The binder covers a surface of a DUF4304 domain-containing protein from Pseudomonadota where strands bearing polar and charged side chains meet loops that offer methionine, valine and alanine. It is a 64-residue minibinder that lays two helices against this surface.

Target sequence: MMVDSKLIKEALGAPLKDAGFKKKSDSWYWANDEVVLLVDLQKSQYGDQYYVNGGVALKSLGAAEFPKEHHCHIRFRLTAVVSEEESKQIESVFDLENKSLSDQRRKEKVSRLVRDVALPILQGCSSESGIAETVKSGRLAKAMVHKQVKDLAC

Starting binder sequence: NSGFYSKEDLRVFAIINEAIWKKREELYEKGEADEIYDIGERLVAKYKKLKAEGKEFKIEEEDL

This is the structural model for those sequences.
Amino acid sequence: MMVDSKLIKEALGAPLKDAGFKKKSDSWYWANDEVVLLVDLQKSQYGDQYYVNGGVALKSLGAAEFPKEHHCHIRFRLTAVVSEEESKQIESVFDLENKSLSDQRRKEKVSRLVRDVALPILQGCSSESGIAETVKSGRLAKAMVHKQVKDLAC
Amino acid sequence: NSGFYSKEDLRVFAIINEAIWKKREELYEKGEADEIYDIGERLVAKYKKLKAEGKEFKIEEEDL
């Protein structure tokens, strides 16, 4: 209850802002002439757990300037697109009931995860050719990927 | 470089993706847009469990 999303939003937001994302409402957006990249922070309805969700919307498929997450052509929870070991580490960092992490340590780990894991995946999807490569590599196998986006890898 | 997942894994993940994709508008209209991720995780977990038991994976209505 007392540990709130403010700490996590700040730790998430700093590396996103450094990478050129802009916060609008509860989402972070980055865009070029081909895509809009989206980051959302989601609170679990079952506990004091948070999730980082990523999205990619292609302008060639009609992306809005600030697309809703469910209208993105690629959608993923970060834990679905990393190894199982990395997934457990990420879940541990975003579990606010984890008393083994101080606020400062959690903030540092959140920022590092954004810089070293979330951003590289999203930035690899900053063009149609990058998207095709990422789909072909199998990294998005457990993500939600629109059929027209999958066709880019063919 | 696709050695992380077997061909069977990739086939099943594609089936899961298709089912989830069809569900997204319904969930959004119910204010449950983020439930889509939990459904996906449950389906992958179901697949892994059935595979370990030597059973076939099938998506049933209650899974969605």
């Amino acid at each position: 209850m007392m540990v709130d999303s403010k700490l996590i939003k700040e730790a998430l937001g700093a590396p996103l802002k450094d990478a050129g994302f802009k916060k609008k409402s509860d989402s972070w957006y980055w865009a070029n002439d081909e895509v809009v990249l989206l980051v959302d922070l989601q609170k679990s309805q079952y506990g004091d757990q948070y999730y980082v969700n990523g999205g990619v919307a292609l302008k060639s498929l009609g992306a809005a300037e600030f697309p809703k997450e469910h209208h993105c052509h690629i959608r993923f929870r970060l834990t679905a697109v990393v190894s199982e070991e990395e997934s457990k580490q990420i879940e541990s960092v975003f579990d606010l009931e984890n008393k083994s992490l101080s606020d400062q340590r959690r903030k540092e780990k959140v920022s590092r995860l954004v810089r070293d894991v979330a951003l590289p995946i999203l930035q690899g999807c900053s063009s149609e050719s990058g998207i095709a490569e990422t789909v072909k590599s199998g990294r998005l196998a457990k993500a939600m990927v629109h059929k027209q986006v999958k066709d880019l890898a063919c | 470089n696709s050695g992380f997942y077997s061909k069977e894994d990739l086939r099943v993940f594609a089936i899961i993706n298709e089912a989830i994709w069809k569900k997204r508008e319904e969930l959004y209209e119910k204010g449950e847009a983020d439930e889509i991720y939990d459904i996906g995780e449950r389906l992958v977990a179901k697949y892994k469990k059935l595979k370990a038991e030597g059973k076939e994976f099938k998506i049933e209505e209650e899974d969605l």

All structures and binding outcomes here are computed predictions, and none comes from an experiment. Each trial edits the working design, the best-ranked variant so far, and is compared with it.

## Trial 1: position 28

The sequence containing Y to E at position 28 is predicted to bind the target more tightly. Both side chains, on the first helix, rest against target H70, and binder A33 now touches that histidine too. The smaller glutamate may let the binder settle closer. The edit is kept.

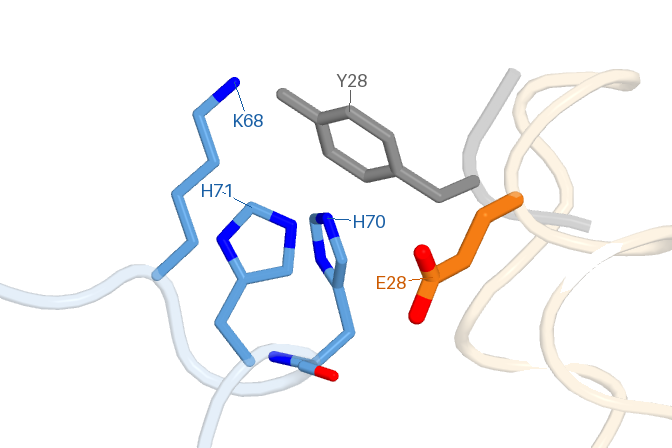
Y to E at position 28 near target K68, H70 and H71, with the old side chain gray, the new one orange and target residues blue. Dashes in these pictures mark polar contacts in a single prediction; the text counts only contacts that most of the models share.

## Trial 2: position 20

The variant with I to L at position 20 is modelled as a greatly improved binder. This first-helix residue lies against target M144 before and after. Leucine branches farther from the backbone, so it may fit the methionine better, and it generally suits a helix more. The edit joins the working design.

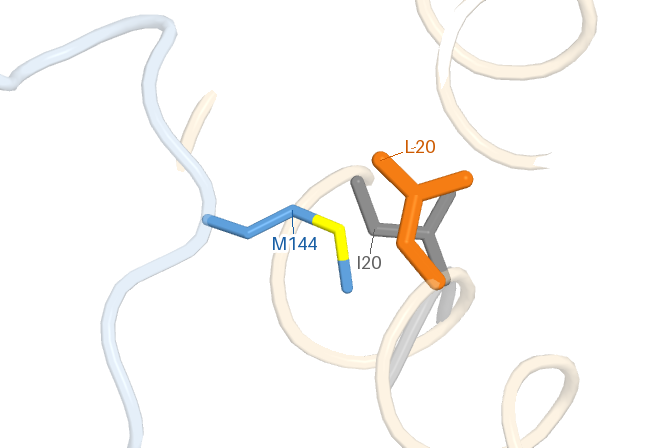
I to L at position 20, beside target M144.

## Trial 3: positions 33 and 41

A to I at position 33 with E to G at position 41: a much worse binder, by prediction. On the second helix, I33 keeps alanine's contact with target H70, while G41 gives up a salt bridge to target R77. The lost bridge, glycine's flexibility or isoleucine's bulk could each be responsible. New contacts from binder N17 and E28 do not compensate, and neither edit is kept.

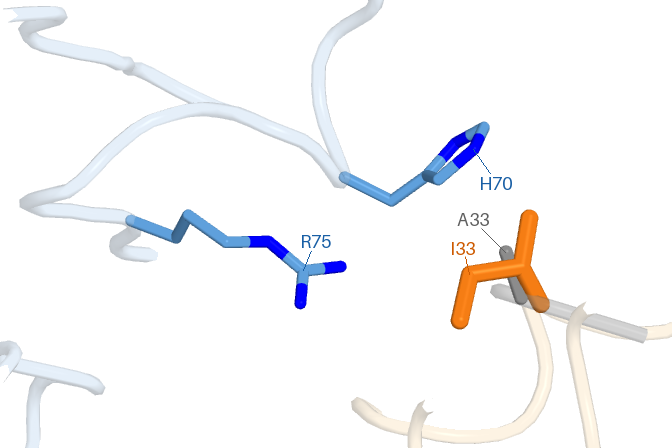
A to I at position 33, with target H70 and R75.

## Trial 4: position 24

R to A at position 24 is expected to give a far poorer binder than the working design. The first-helix arginine sits near the like charge of target R75, whereas alanine only grazes target R75 and M144. Removing a repulsion does not explain the result, but binder A33 also loses touch with target H70, so arginine may support the local fit. R24 stays.

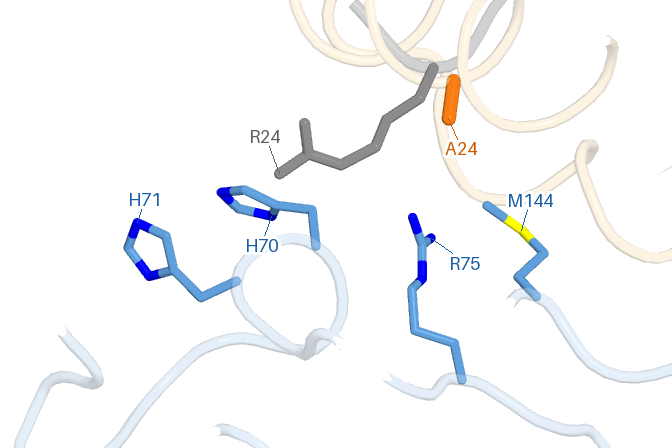
R to A at position 24, among target H70, H71, R75 and M144.

## Trial 5: position 36

The sequence containing I to V at position 36 binds with about the same predicted tightness. Either second-helix residue meets target M144, suggesting that isoleucine's extra carbon adds little. The working design retains I36.

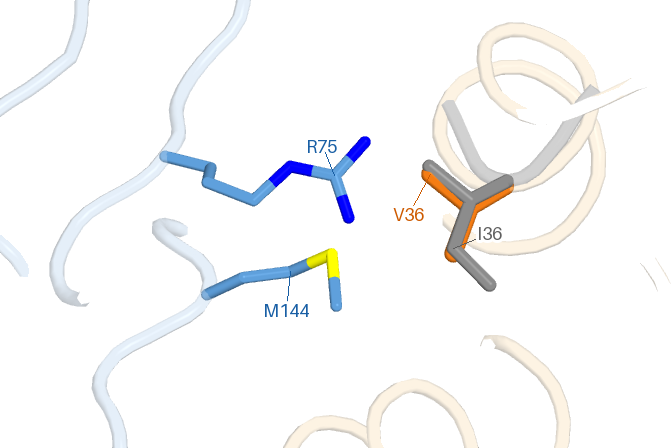
I to V at position 36, near target R75 and M144.

## Trial 6: position 37

The variant with Y to D at position 37 is modelled as a severely compromised binder. From the second helix, tyrosine nestles among target N53, E69, R75, F76 and R77 and hydrogen bonds to E69. Aspartate is probably too small to fill that space. The binder docks differently, with D37 hydrogen bonding to target Q45, and the edit is dropped.

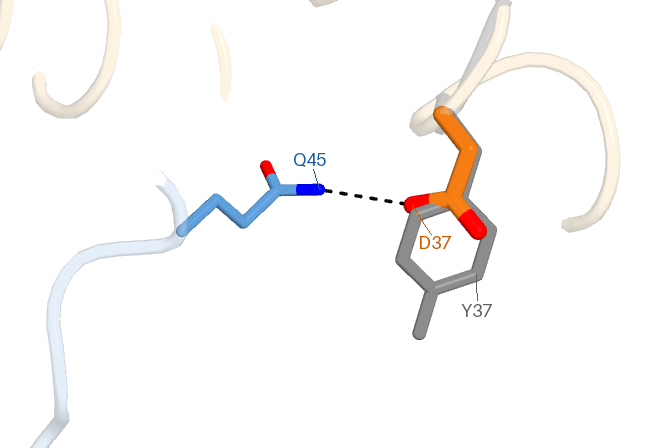
Y to D at position 37 near target Q45, with the old binder overlaid on the new pose.

## Trial 7: positions 35 and 37

E to L at position 35 with Y to L at position 37: much worse predicted binding. On the second helix, L35 only brushes target Q45, to which glutamate hydrogen bonds, and L37 keeps just target N53 and R75 of tyrosine's partners. The binder shifts, and its D34 leaves target Q42. Either edit may contribute, and both are discarded.

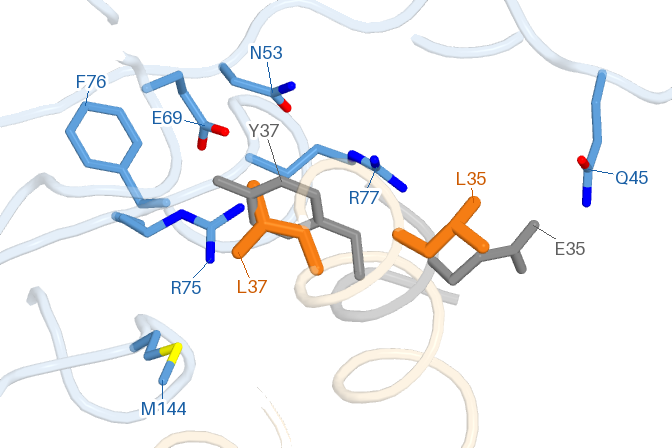
E to L at position 35 and Y to L at position 37, with target residues including Q45, N53, E69 and R75.

## Trial 8: position 13

F to Y at position 13 leaves predicted binding on par with the working design. Both rings reach from the first helix to target A141 and K142, and the added hydroxyl finds no new partner. F13 remains.

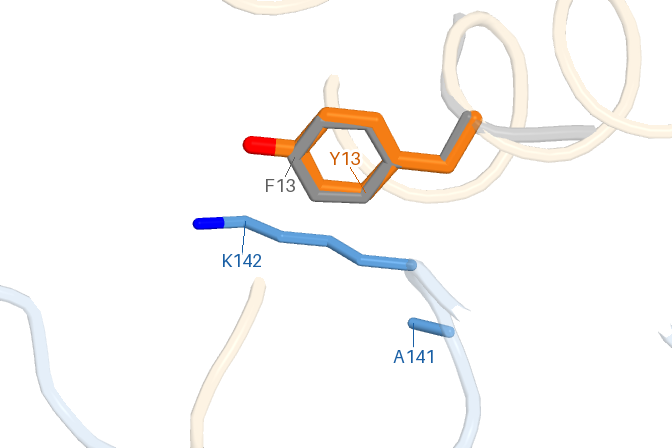
F to Y at position 13, beside target A141 and K142.

## Trial 9: positions 21 and 34

The sequence containing W to E at position 21 and D to Y at position 34 is predicted to bind more loosely. The first-helix tryptophan spans target H73, M144, V145 and H146 and hydrogen bonds to the V145 backbone, while glutamate scarcely reaches V145 and H146. On the second helix, Y34 keeps contact with target Q42 and hydrogen bonds to target D40, and the A33 backbone gains a hydrogen bond to target R75. Losing the broad indole ring plausibly outweighs these gains. Neither edit is carried forward.

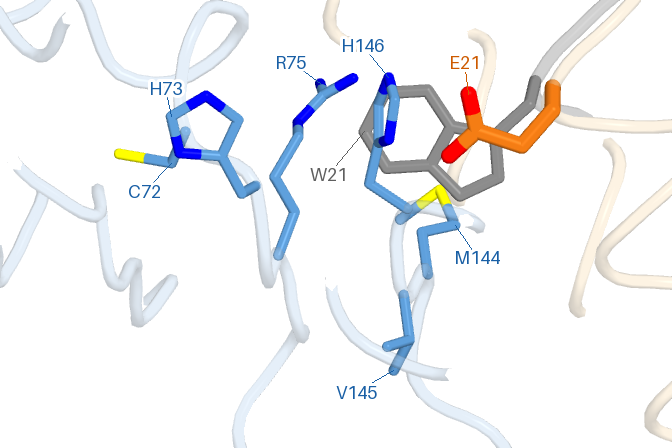
W to E at position 21, with target residues including H73, M144, V145 and H146.

## Trial 10: positions 13 and 37

The variant with F to K at position 13 and Y to F at position 37 is computed to be a far weaker binder. In an altered pose, K13 meets target Y46 instead of A141 and K142, and F37 only skims target Q45. Losing the ring at 13, the hydroxyl that bonds to target E69, or both could be the cause. The pair is dropped.

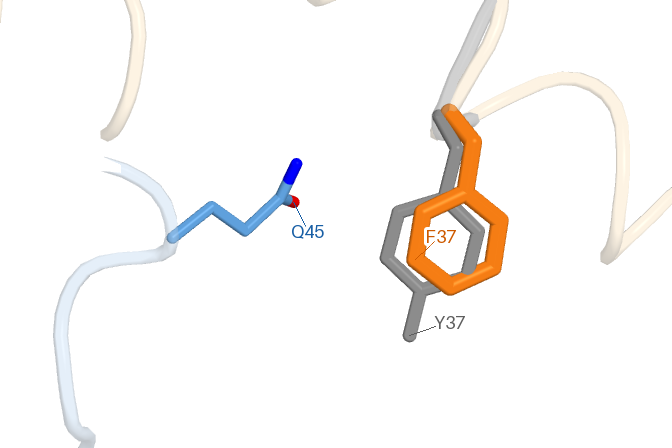
Y to F at position 37 near target Q45, with the old binder overlaid on the new pose.

## Trial 11: position 17

N to D at position 17: essentially no change in predicted binding. The first-helix asparagine hydrogen bonds to the backbone of target V145. With aspartate the binder sits differently, and D17 hydrogen bonds to target S44, Y51 and the Q45 backbone while touching Y46. The tie therefore does not show that aspartate suits the original site. N17 stays.

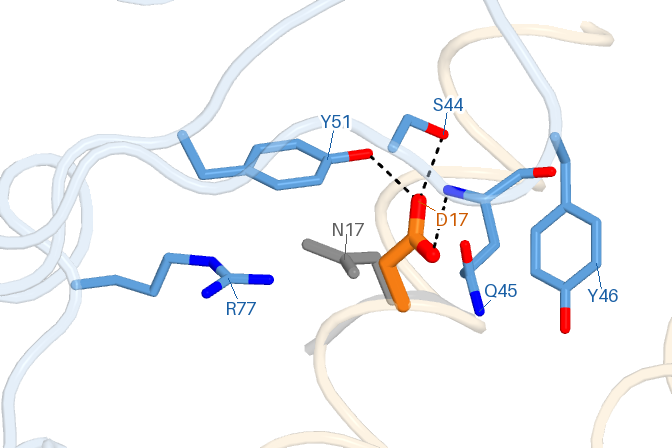
N to D at position 17 near target S44, Q45, Y46 and Y51, with the old binder overlaid on the new pose.

## Trial 12: positions 37 and 41

Y to L at position 37 with E to G at position 41 is expected to give a far poorer binder. The edits remove both the ring that lies on the target's strands and the salt bridge to target R77. The variant cannot be placed reliably, so its contacts are unknown, and it is set aside.

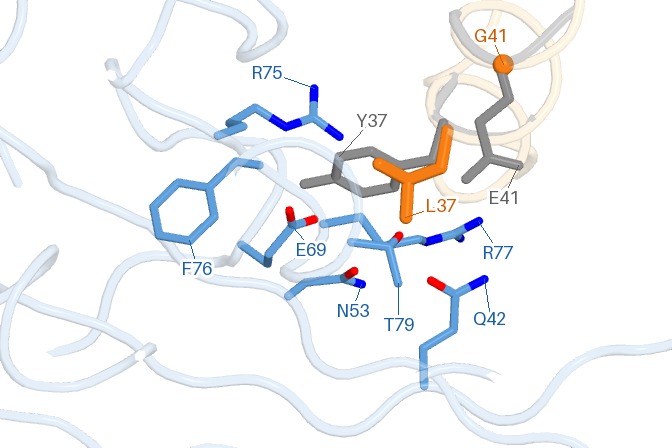
Y to L at position 37 and E to G at position 41, overlaid on the earlier pose near target N53, E69, R75 and R77.

## Trial 13: position 36

The sequence containing I to F at position 36 is predicted to bind much more loosely. Phenylalanine still touches target M144, so the contacts offer no explanation. Since valine is tolerated, the ring may simply be too bulky. I36 is retained.

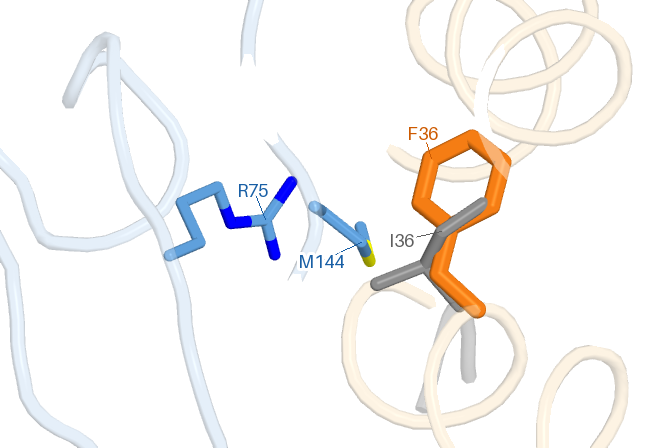
I to F at position 36, near target R75 and M144.

## Trial 14: position 37

The variant with Y to E at position 37 is modelled as a badly compromised binder. Tyrosine's contacts vanish, the binder repositions, and glutamate finds no lasting partner. As with aspartate, an acid seems a poor substitute for a ring beside the acidic E69 of the target. The edit is dropped.

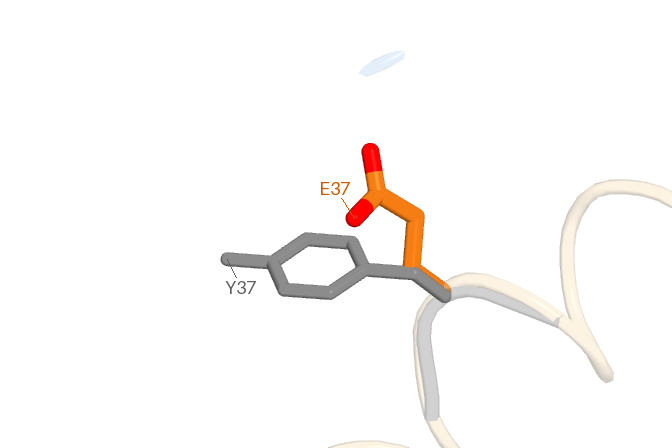
Y to E at position 37, with the old binder overlaid on the new pose and no target residue near enough to draw.

## Trial 15: position 44

V to E at position 44: much worse predicted binding. The second-helix valine leans on target K142. Glutamate might seem a natural partner for lysine, but the binder moves, and E44 hydrogen bonds to target H70 and H71 instead. The original contact may depend on lysine's nonpolar stem. V44 remains.

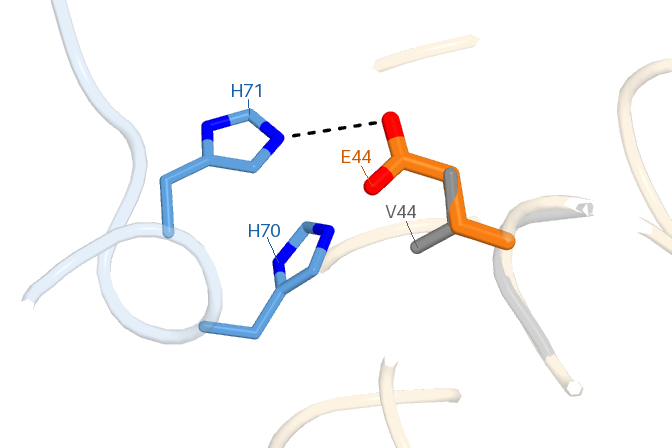
V to E at position 44 near target H70 and H71, with the old binder overlaid on the new pose.

## Trial 16: position 17

N to V at position 17 is expected to give a far poorer binder than the working design. Valine's side chain cannot make asparagine's hydrogen bond to the backbone of target V145, and no dependable placement emerges. Taken with the aspartate result, this suggests a need for polarity here. The edit is discarded.

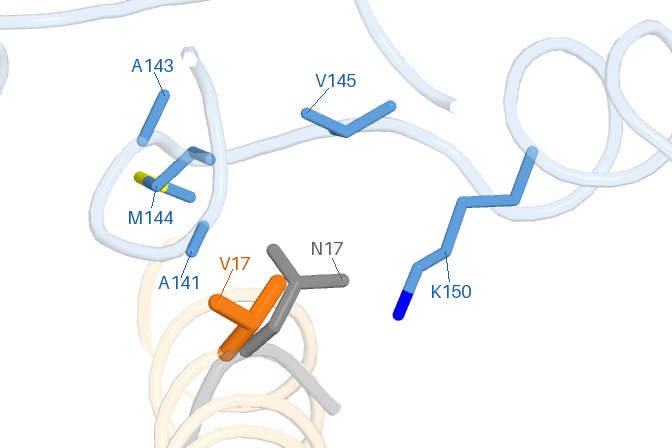
N to V at position 17, overlaid on the earlier pose near target A143, M144 and V145.

## Trial 17: positions 34 and 35

The sequence containing D to K at position 34 and E to L at position 35 is predicted to bind more tightly. Aspartate sits near the like charge of target E69, whereas lysine forms a salt bridge with target D40 and still touches Q42. L35 gives up the hydrogen bond to target Q45, and the backbone of binder A33 gains one to target R75. The charge reversal is a plausible cause, but neither edit is tested alone. Both are kept.

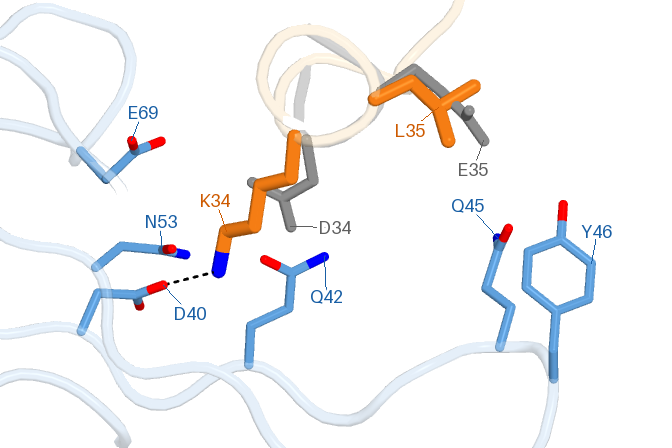
D to K at position 34 and E to L at position 35, with target residues including D40, Q42, Q45 and E69.

## The best design and what the target wants

The best design carries L20, E28, K34 and L35. It is predicted to bind far better than the start, with a confidently modelled interface.

Final binder sequence: NSGFYSKEDLRVFAIINEALWKKREELEEKGEAKLIYDIGERLVAKYKKLKAEGKEFKIEEEDL

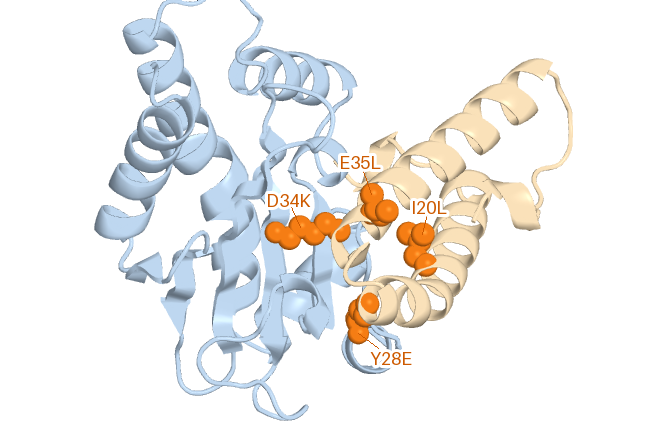
The final complex, with the target pale blue, the binder pale orange and side chains that differ from the start as orange spheres.

The predictions favor tyrosine at binder position 37, lying on the target's strands and hydrogen bonding to target E69. Around target M144, they favor leucine over isoleucine at 20 and isoleucine or valine at 36. Nearby, they favor an aromatic ring at 13 and valine at 44 against target K142, asparagine at 17 for the backbone of target V145, and arginine over alanine at 24.

Support for binder W21, for E41 opposite target R77, and for K34 opposite target D40 alongside L35 comes only from paired edits and is less certain. The predictions argue against acids at 37 or 44, phenylalanine at 36 and valine at 17, and every variant tried without Y37 is predicted to bind far worse.